Designing an antibody against a UPF0033 domain protein

A methionine on one of the target's helices lies at the heart of this site, with the antibody's aromatic rings gathered around it. The target is a UPF0033 domain-containing protein from Gammaproteobacteria, and the binder is an antibody Fv. Every structure and every verdict on binding here comes from computation, not measurement.

Target sequence: MDDEMVETARVIDALGLVCPEPVMMLHAEIRKTPAGGLVRLLATDPSAQRDVASFCRFLNHELLETHEGDDRFEFVIRKAMA

Starting antibody: VH: EVQLQESGPSLVKPSQTLSLTCSVTGDSITGSFLSWIRKFPGNKLEYMGYIFFTGSTYYHPSLKSRISITRDTSKNQYYLQLNSVTTEDTATYYCARDFLEYWGQGTSVTVSS VL: DIVLTQSPATLSVTPGDSVSLSCRASQSVGSDLHWYQQKSHESPRLLIKYASELESGIPSRFSGSGSGTDFTLSINSVETEDFGMYFCQQDYSNNWTFGGGTKLEIK

The two are predicted to dock like this:
Amino acid sequence: MDDEMVETARVIDALGLVCPEPVMMLHAEIRKTPAGGLVRLLATDPSAQRDVASFCRFLNHELLETHEGDDRFEFVIRKAMA
Amino acid sequence: EVQLQESGPSLVKPSQTLSLTCSVTGDSITGSFLSWIRKFPGNKLEYMGYIFFTGSTYYHPSLKSRISITRDTSKNQYYLQLNSVTTEDTATYYCARDFLEYWGQGTSVTVSS
Amino acid sequence: DIVLTQSPATLSVTPGDSVSLSCRASQSVGSDLHWYQQKSHESPRLLIKYASELESGIPSRFSGSGSGTDFTLSINSVETEDFGMYFCQQDYSNNWTFGGGTKLEIK
């Protein structure tokens, strides 16, 4: 996966929002994303880690990266091909 | 085809709890989410909240203290509970699936003494 | 909350007329604006999604346009079955909101 592709992927700003708002915003954005496309999600709620993992598992999307920083989480998701 | 049908009492007394059921046929509810919406006299629509397929809920801030949305995947049903109702809760209540593509027929609820 | 203001509140027309209904958002919603029709004694029906995408099964006389804060639903040559209420709805924010509606009625 190209770092430049991740940097240009659409970013969902869910900082400060709580479960299930971050994963709902992800769901809404994935709906508008072409198959195989990338989306980045920024969140502060620790529940986002579990919610994003469940979301990707249920809908067969690919959770490519999870970054846990000091004050936030960042997720990189690829929409399922089919 | 997916169908949704609301059911419950048509008359509820003030201070009581309004309980409604949304029954879904034609597809499993396991991988979807459901919203409750109501239409007041005068045609104003109000979004009430949803339950996501993980089981987590979101409620409109104005209702957060009184509302509960739940589901039973084995019965393929969703539920709305609205506590401490007043006459201002008189409305037609709808369930709607996912991004509001499928709506139930609606059920009219009057809150009156 | 994002306020959606629909105008006019009522639009009286004769079948065959072409009309436009306005929805204005209090802040940008991008293209996350959808249009619903509700006839008497029926549930709302999705017509247009994402400002301009015609929902499957909806007649081509319906169309949508706009982005950001200013949106339009157009009906080319209104038919008698088109009379009823029209609502815009945004899902840009998690507090989804509806416009106040436009009533399309026979003149």

The prefixes H: and L: mark heavy- and light-chain residues, numbered sequentially along each chain rather than by an antibody scheme. Unprefixed residues, including H27 and L59, belong to the target.

The methionine is M24. To one side lie the loop residues C19 and P20, followed by E21 and V23. To the other, the helix continues through H27 and A28 to the positively charged R31 and K32. Another helical stretch presents D51, S54, F55, F58 and L59. Each design makes substitutions in the template, the best sequence so far, and is compared with it.

1. H:G31->S changes a CDR-H1 glycine that grazes L59, and H:F99->W enlarges a CDR-H3 ring lying against M24, H27, A28 and R31. Is this variant predicted to improve on the template? No, the two are roughly equal, so the template stays. The serine still only grazes L59, and the tryptophan keeps the same partners, while a salt bridge from H:E101 to R31 disappears. There seems to be room for the larger ring, though the two substitutions could have offsetting effects.

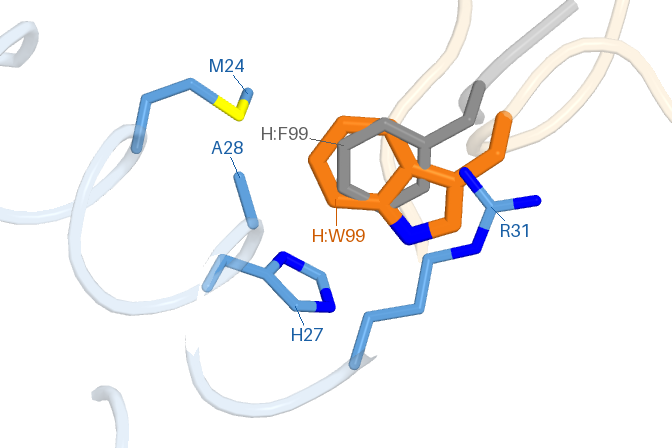
H:F99->W beside M24, H27, A28 and R31, with the old side chain in gray, the new one in orange and the target's residues in blue. Here and below, any dashes link polar atoms that lie close in one sampled model; only those that persist from model to model count as bonds in the text.

2. In CDR-H2, H:Y50->F removes a hydroxyl from a ring touching P20 and M24, while H:F53->Y adds one to a ring touching F55, F58 and L59. Does the pair reduce predicted binding? Yes, sharply. H:F50 keeps its partners, but H:Y53 trades L59 for S54 and hydrogen-bonds to the F55 backbone. M24 loses H:F33 and H:F52, meeting H:Y58 and L:N94 instead. The new bond probably cannot repay this disturbed packing, although neither substitution can be singled out.

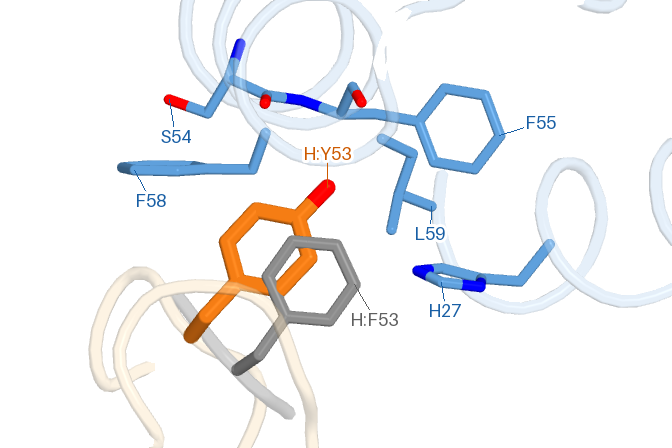
H:F53->Y with H27, S54, F55, F58 and L59.

3. H:S56->N and H:T57->N put amides in CDR-H2, where the serine rests against P20 and the threonine brushes C19 and P20. Is this variant expected to bind worse? Yes, far worse, and no reliable arrangement of the complex emerges. Proline's ring offers an amide no hydrogen-bonding partner, and the new side chains may crowd the target's loop.

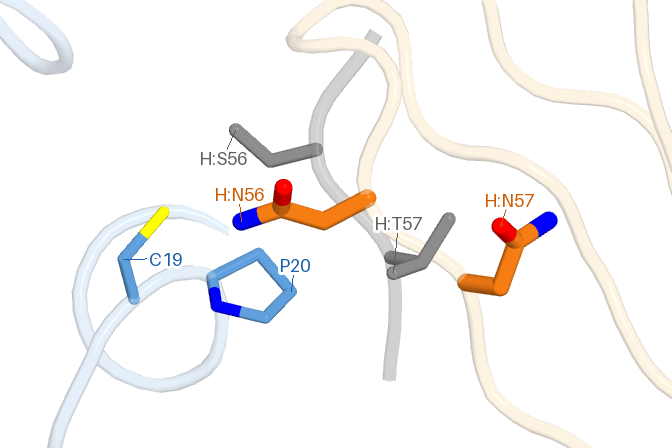
H:S56->N and H:T57->N near C19 and P20.

4. H:F99->E puts an acid in place of the ring that meets M24, H27, A28 and R31. Would it tighten or loosen the modelled grip? Loosen it greatly, leaving the antibody without a dependable placement. Although R31 could pair with a glutamate, M24 and A28 are nonpolar. The likely cost is losing a broad hydrophobic surface and burying a charge in its place.

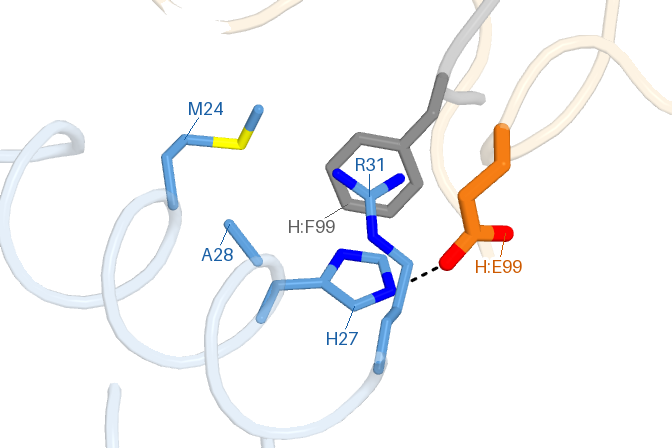
H:F99->E beside M24, H27, A28 and R31.

5. H:F53->V shrinks the side chain against F55, F58 and L59, and H:F99->Y adds a hydroxyl to the ring by M24, H27, A28 and R31. What would you expect this to do to binding, if anything? The prediction is a large weakening, with no trustworthy structure. Valine may be too short to reach its hydrophobic patch, or the hydroxyl may lack a partner; this design cannot separate the two.

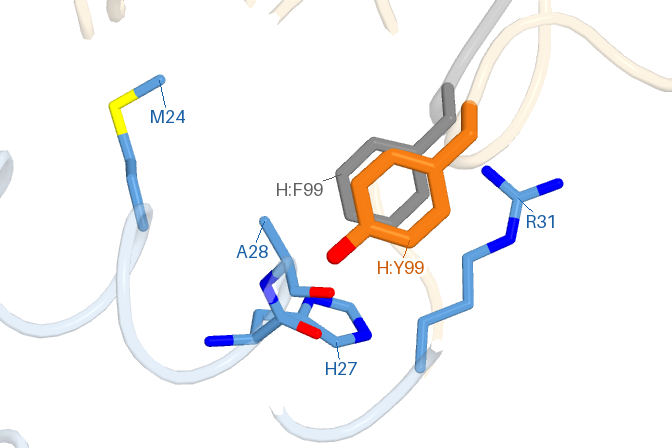
H:F99->Y beside M24, H27, A28 and R31.

6. H:T54->D alters a CDR-H2 residue that just reaches S54, and L:E53->F alters a CDR-L2 residue with no consistent target contact. Is the result a predicted improvement on the template? No, it is a long step backward, and the binding geometry becomes uncertain. The aspartate might be repelled by D51, while the light chain gives up a negative charge that could complement the target's basic patch. The sparse original contacts settle neither idea.

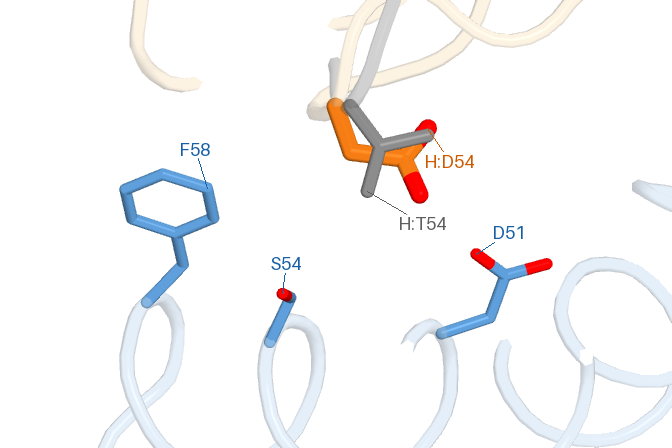
H:T54->D, laid onto the earlier design's pose, with D51, S54 and F58.

7. H:F53->Y now comes alone, at the ring that meets F55, F58 and L59. Does it reduce computed binding? Yes, it does. The tyrosine keeps those neighbours, but H:F52 loses H27 and H:Y58 loses E21. A hydroxyl at this nonpolar patch may nudge the whole loop out of position. The loss is smaller than in design 2, suggesting that H:Y50->F added to the damage there.

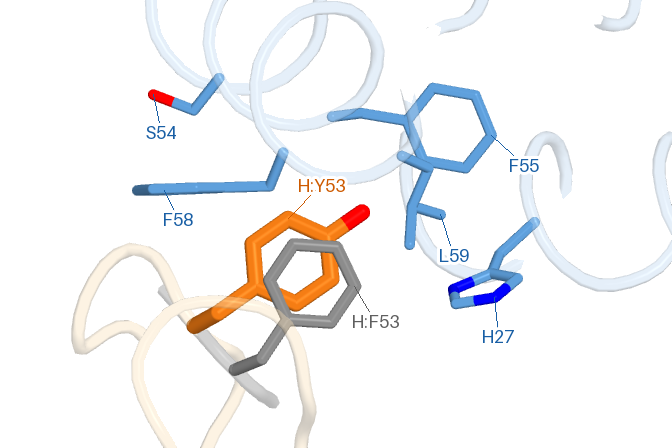
H:F53->Y with H27, S54, F55, F58 and L59.

8. H:Y50->R exchanges the ring against P20 and M24 for a long, positively charged side chain. Is the variant predicted to bind worse? Yes, much worse, and the complex cannot be placed with confidence. E21 is nearby, but the immediate partners are nonpolar and probably favor a ring over a charge that must shed water to fit.

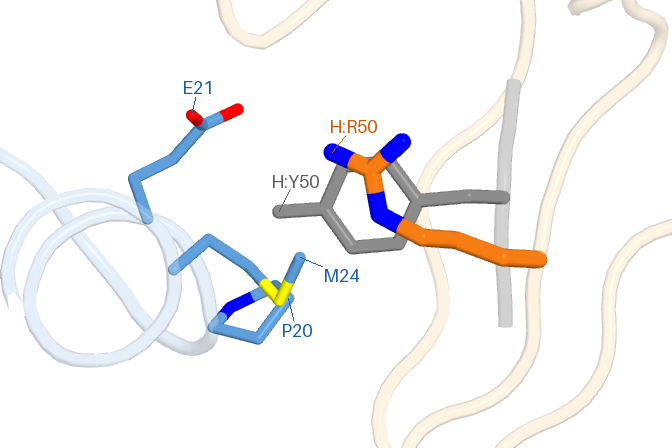
H:Y50->R near P20, E21 and M24.

9. H:F33->Y adds a hydroxyl to the CDR-H1 ring that contacts M24 and H27. Would that tighten or loosen the predicted hold? Loosen it severely, with no convincing bound structure. This ring sits in the middle of the interface, where even one extra oxygen may clash or be buried without a hydrogen bond.

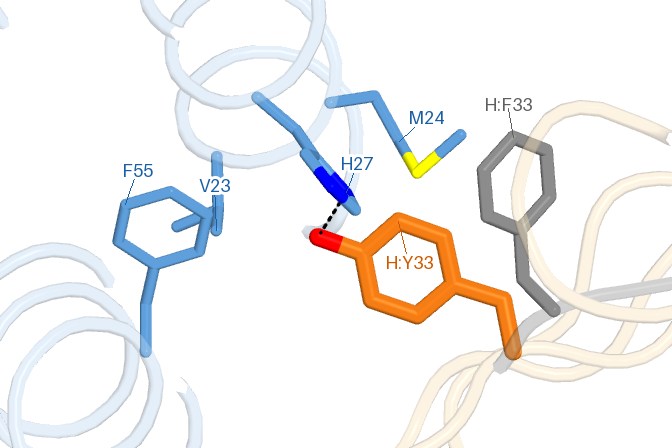
H:F33->Y among V23, M24, H27 and F55.

10. H:S56->G removes the side chain resting on P20, and H:F99->W enlarges the ring against M24, H27, A28 and R31. What should happen to the strength of binding? It is predicted to rise, and both substitutions enter the template. The glycine only skims C19 and P20, while the tryptophan retains the phenylalanine's partners. Glycine may let CDR-H2 settle more comfortably beside the target's loop. Design 1 included the tryptophan without a gain, which hints at the glycine's importance, but neither has been tried alone.

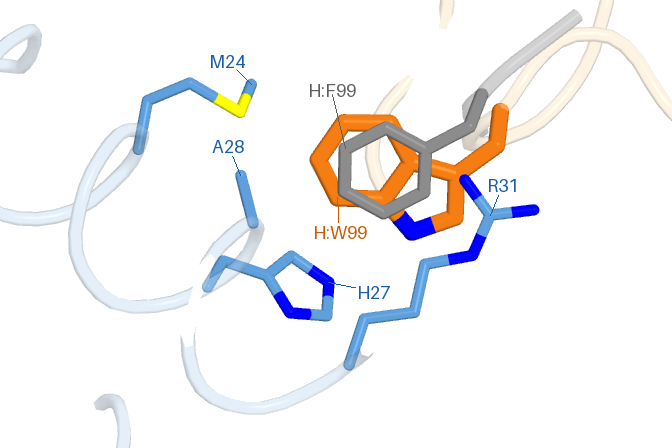
H:F99->W beside M24, H27, A28 and R31.

11. H:F52->Y adds a hydroxyl to a CDR-H2 ring that, in the current template, touches P20, V23, M24 and H27. Is this predicted to be an improvement? Yes, and it becomes the template. The tyrosine preserves that packing and adds a hydrogen bond to H27. This hydroxyl apparently finds a partner without displacing its ring, which may be what separates it from those tried at H:33 and H:53.

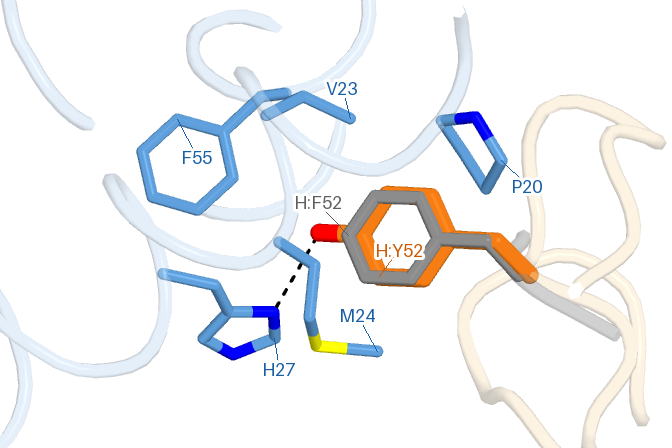
H:F52->Y among P20, V23, M24, H27 and F55.

12. H:F53->H puts a smaller, polar ring where phenylalanine meets F55, F58 and L59, and L:D91->T removes a CDR-L3 acid at the fringe of R31. Does the pair reduce modelled binding? Yes, heavily, and no reliable complex forms. Histidine may suit the oily patch poorly, and threonine gives up a possible attraction to the arginine. Either could be responsible.

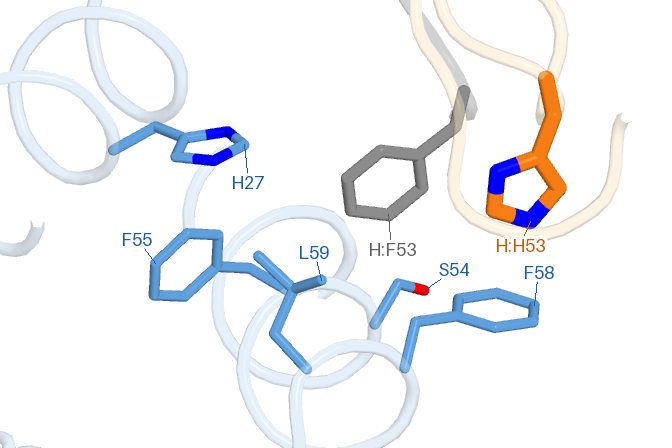
H:F53->H, laid onto the earlier design's pose, with H27, S54, F55, F58 and L59.

13. H:F53->T replaces the same ring, against F55, F58 and L59, with a short, branched, polar side chain. Is this variant expected to bind worse? Yes, by a wide margin. The threonine hydrogen-bonds to S54 but no longer covers the hydrophobic patch. H:T54 also gains a hydrogen bond to D51, and L:D91 a salt bridge with R31. These polar gains seem a poor exchange for the lost packing.

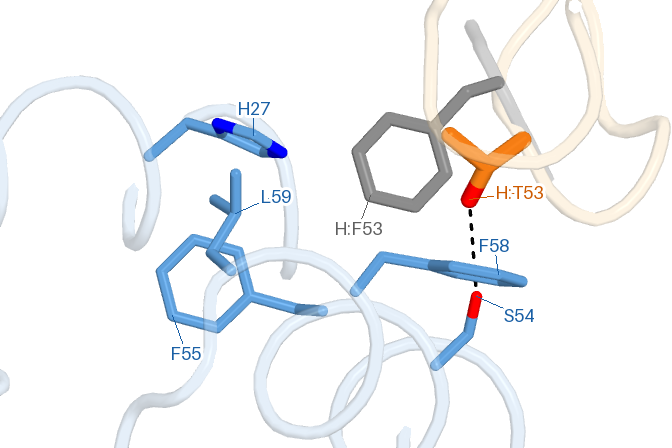
H:F53->T with H27, S54, F55, F58 and L59.

14. H:T30->I makes a CDR-H1 residue at the edge of F58 more hydrophobic. H:Y52->S removes the ring that spans P20, V23, M24 and H27 and hydrogen-bonds to H27. Would the computed grip tighten or loosen? It loosens. The isoleucine now rests against F58, but the serine keeps only P20. H:F53 shifts from F58 toward V23, H:W99 loses M24, and the H:T54 and L:D91 bonds of design 13 reappear. Losing the central ring probably outweighs any gain at the edge.

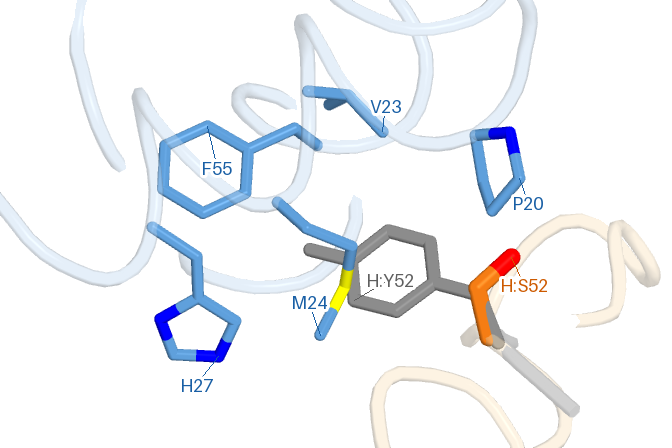
H:Y52->S among P20, V23, M24, H27 and F55.

15. H:G31->T adds a side chain where glycine grazes L59, and H:F53->M swaps the ring against F55, F58 and L59 for a flexible chain. What would you expect of binding here? The prediction is that it strengthens, and both substitutions join the template. The threonine lies against F58, and the methionine holds F58 and L59 while releasing F55. Long, unbranched and nonpolar, methionine may mould to the patch as threonine covers its edge, but the credit belongs to the pair.

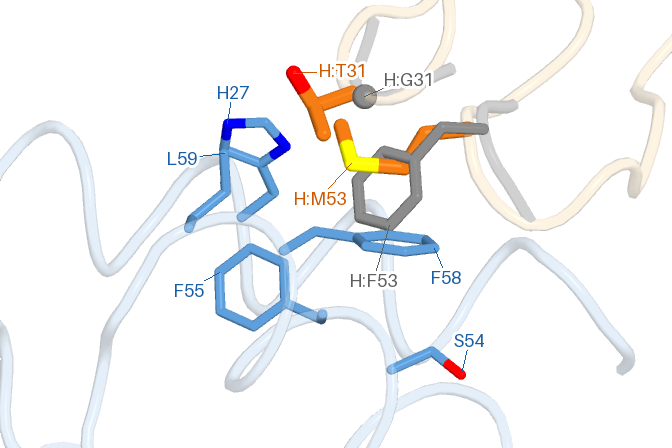
H:F53->M and H:G31->T with H27, S54, F55, F58 and L59.

16. H:M53->I introduces a branched side chain where methionine touches F58 and L59, and L:D32->R reverses the charge of a CDR-L1 residue salt-bridged to K32. Is the variant predicted to beat the template? No, it falls far behind, with no credible placement. Arginine would face a like charge in K32, and isoleucine may lack methionine's reach. Their separate costs are unknown.

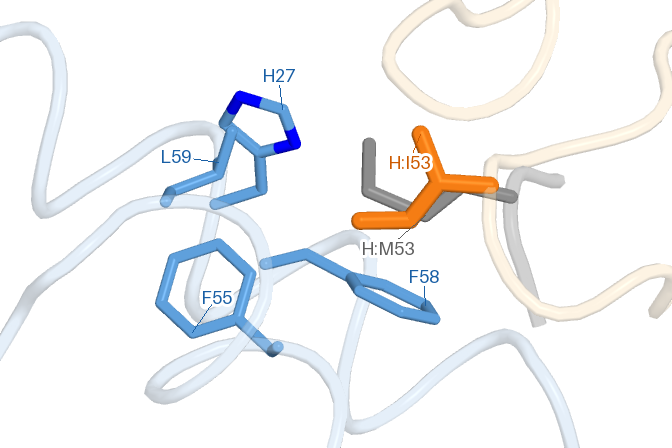
H:M53->I, laid onto the earlier design's pose, with H27, F55, F58 and L59.

17. H:Y52->V puts a small hydrophobic residue in place of the tyrosine that covers P20, V23, M24 and H27. Does it reduce predicted binding? Yes, greatly. Valine keeps P20 and M24 but loses V23 and H27, hydrogen bond included. Elsewhere H:M53 reaches F55, L:W96 meets M24, L:D91 pairs with R31, and the like-charged L:K49 is no longer close to R31. None of this rescues the design, suggesting that the ring's reach matters beyond hydrophobicity alone. The contacts do not clearly explain why it fares worse than the serine-containing design 14.

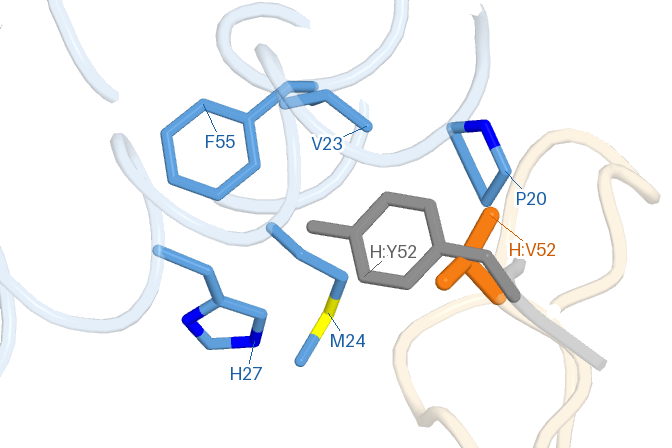
H:Y52->V among P20, V23, M24, H27 and F55.

18. H:Y52->N replaces that same tyrosine, bonded to H27 and lying over P20, V23 and M24, with an amide. H:T57->V removes a hydroxyl from a residue that brushes C19 and P20. Is the variant expected to bind worse? Yes, far worse, and its placement is unresolved. Asparagine can form hydrogen bonds but probably cannot fill the ring's space, in keeping with the other small replacements here. The valine's share is unknown.

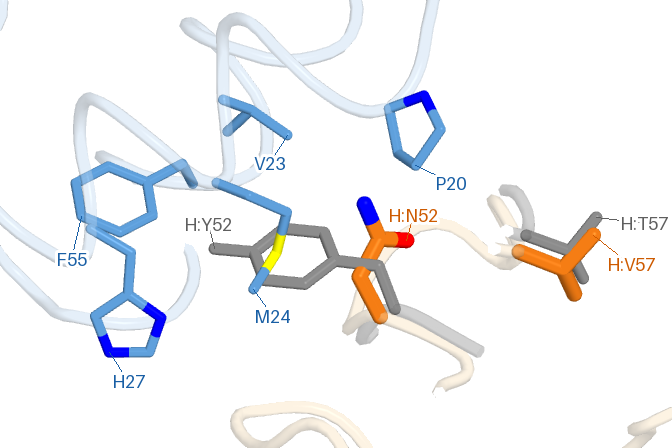
H:Y52->N and H:T57->V, with P20, V23, M24, H27 and F55.

The best overall is design 15, which carries H:G31->T, H:F52->Y, H:F53->M, H:S56->G and H:F99->W. It has a confidently modelled interface and is predicted to bind far better than the starting antibody.

Final antibody: VH: EVQLQESGPSLVKPSQTLSLTCSVTGDSITTSFLSWIRKFPGNKLEYMGYIYMTGGTYYHPSLKSRISITRDTSKNQYYLQLNSVTTEDTATYYCARDWLEYWGQGTSVTVSS VL: DIVLTQSPATLSVTPGDSVSLSCRASQSVGSDLHWYQQKSHESPRLLIKYASELESGIPSRFSGSGSGTDFTLSINSVETEDFGMYFCQQDYSNNWTFGGGTKLEIK

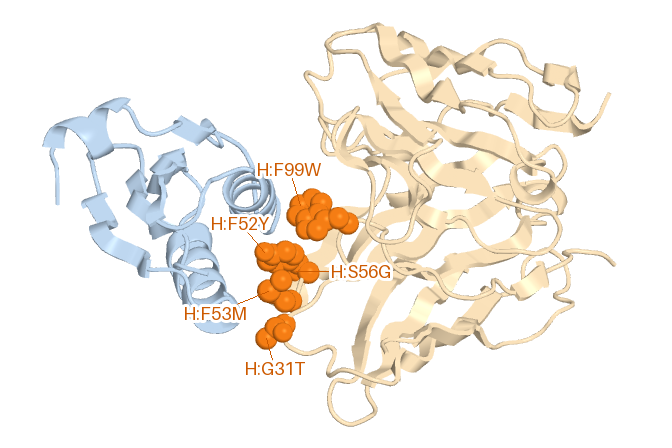
The whole final complex, with the target in pale blue, the binder in pale orange and the side chains that differ from the start as orange spheres.

The predictions favor an aromatic enclosure around M24: phenylalanine at H:33, tyrosine at H:50, a tyrosine at H:52 that hydrogen-bonds to H27, and tryptophan or phenylalanine at H:99. Against F58 and L59 they favor a nonpolar side chain with reach at H:53, either phenylalanine or methionine paired with H:T31. Beside P20, the preferred designs have glycine at H:56, adopted together with H:W99.

Polar contacts occupy the rim. L:D32 pairs with K32, L:Y50 hydrogen-bonds to R31, and L:N94 hydrogen-bonds to E21, next to H:Y58. None was tested alone, and L:K49 remains an untested like charge near R31.

The predictions argue against charges at H:50 and H:99, added hydroxyls at H:33 and H:53, and small side chains at H:52 and H:53. Less certainly, they discourage amides beside P20 and a positive charge facing K32. New hydrogen bonds appear to help on this target when the hydrophobic packing survives alongside them.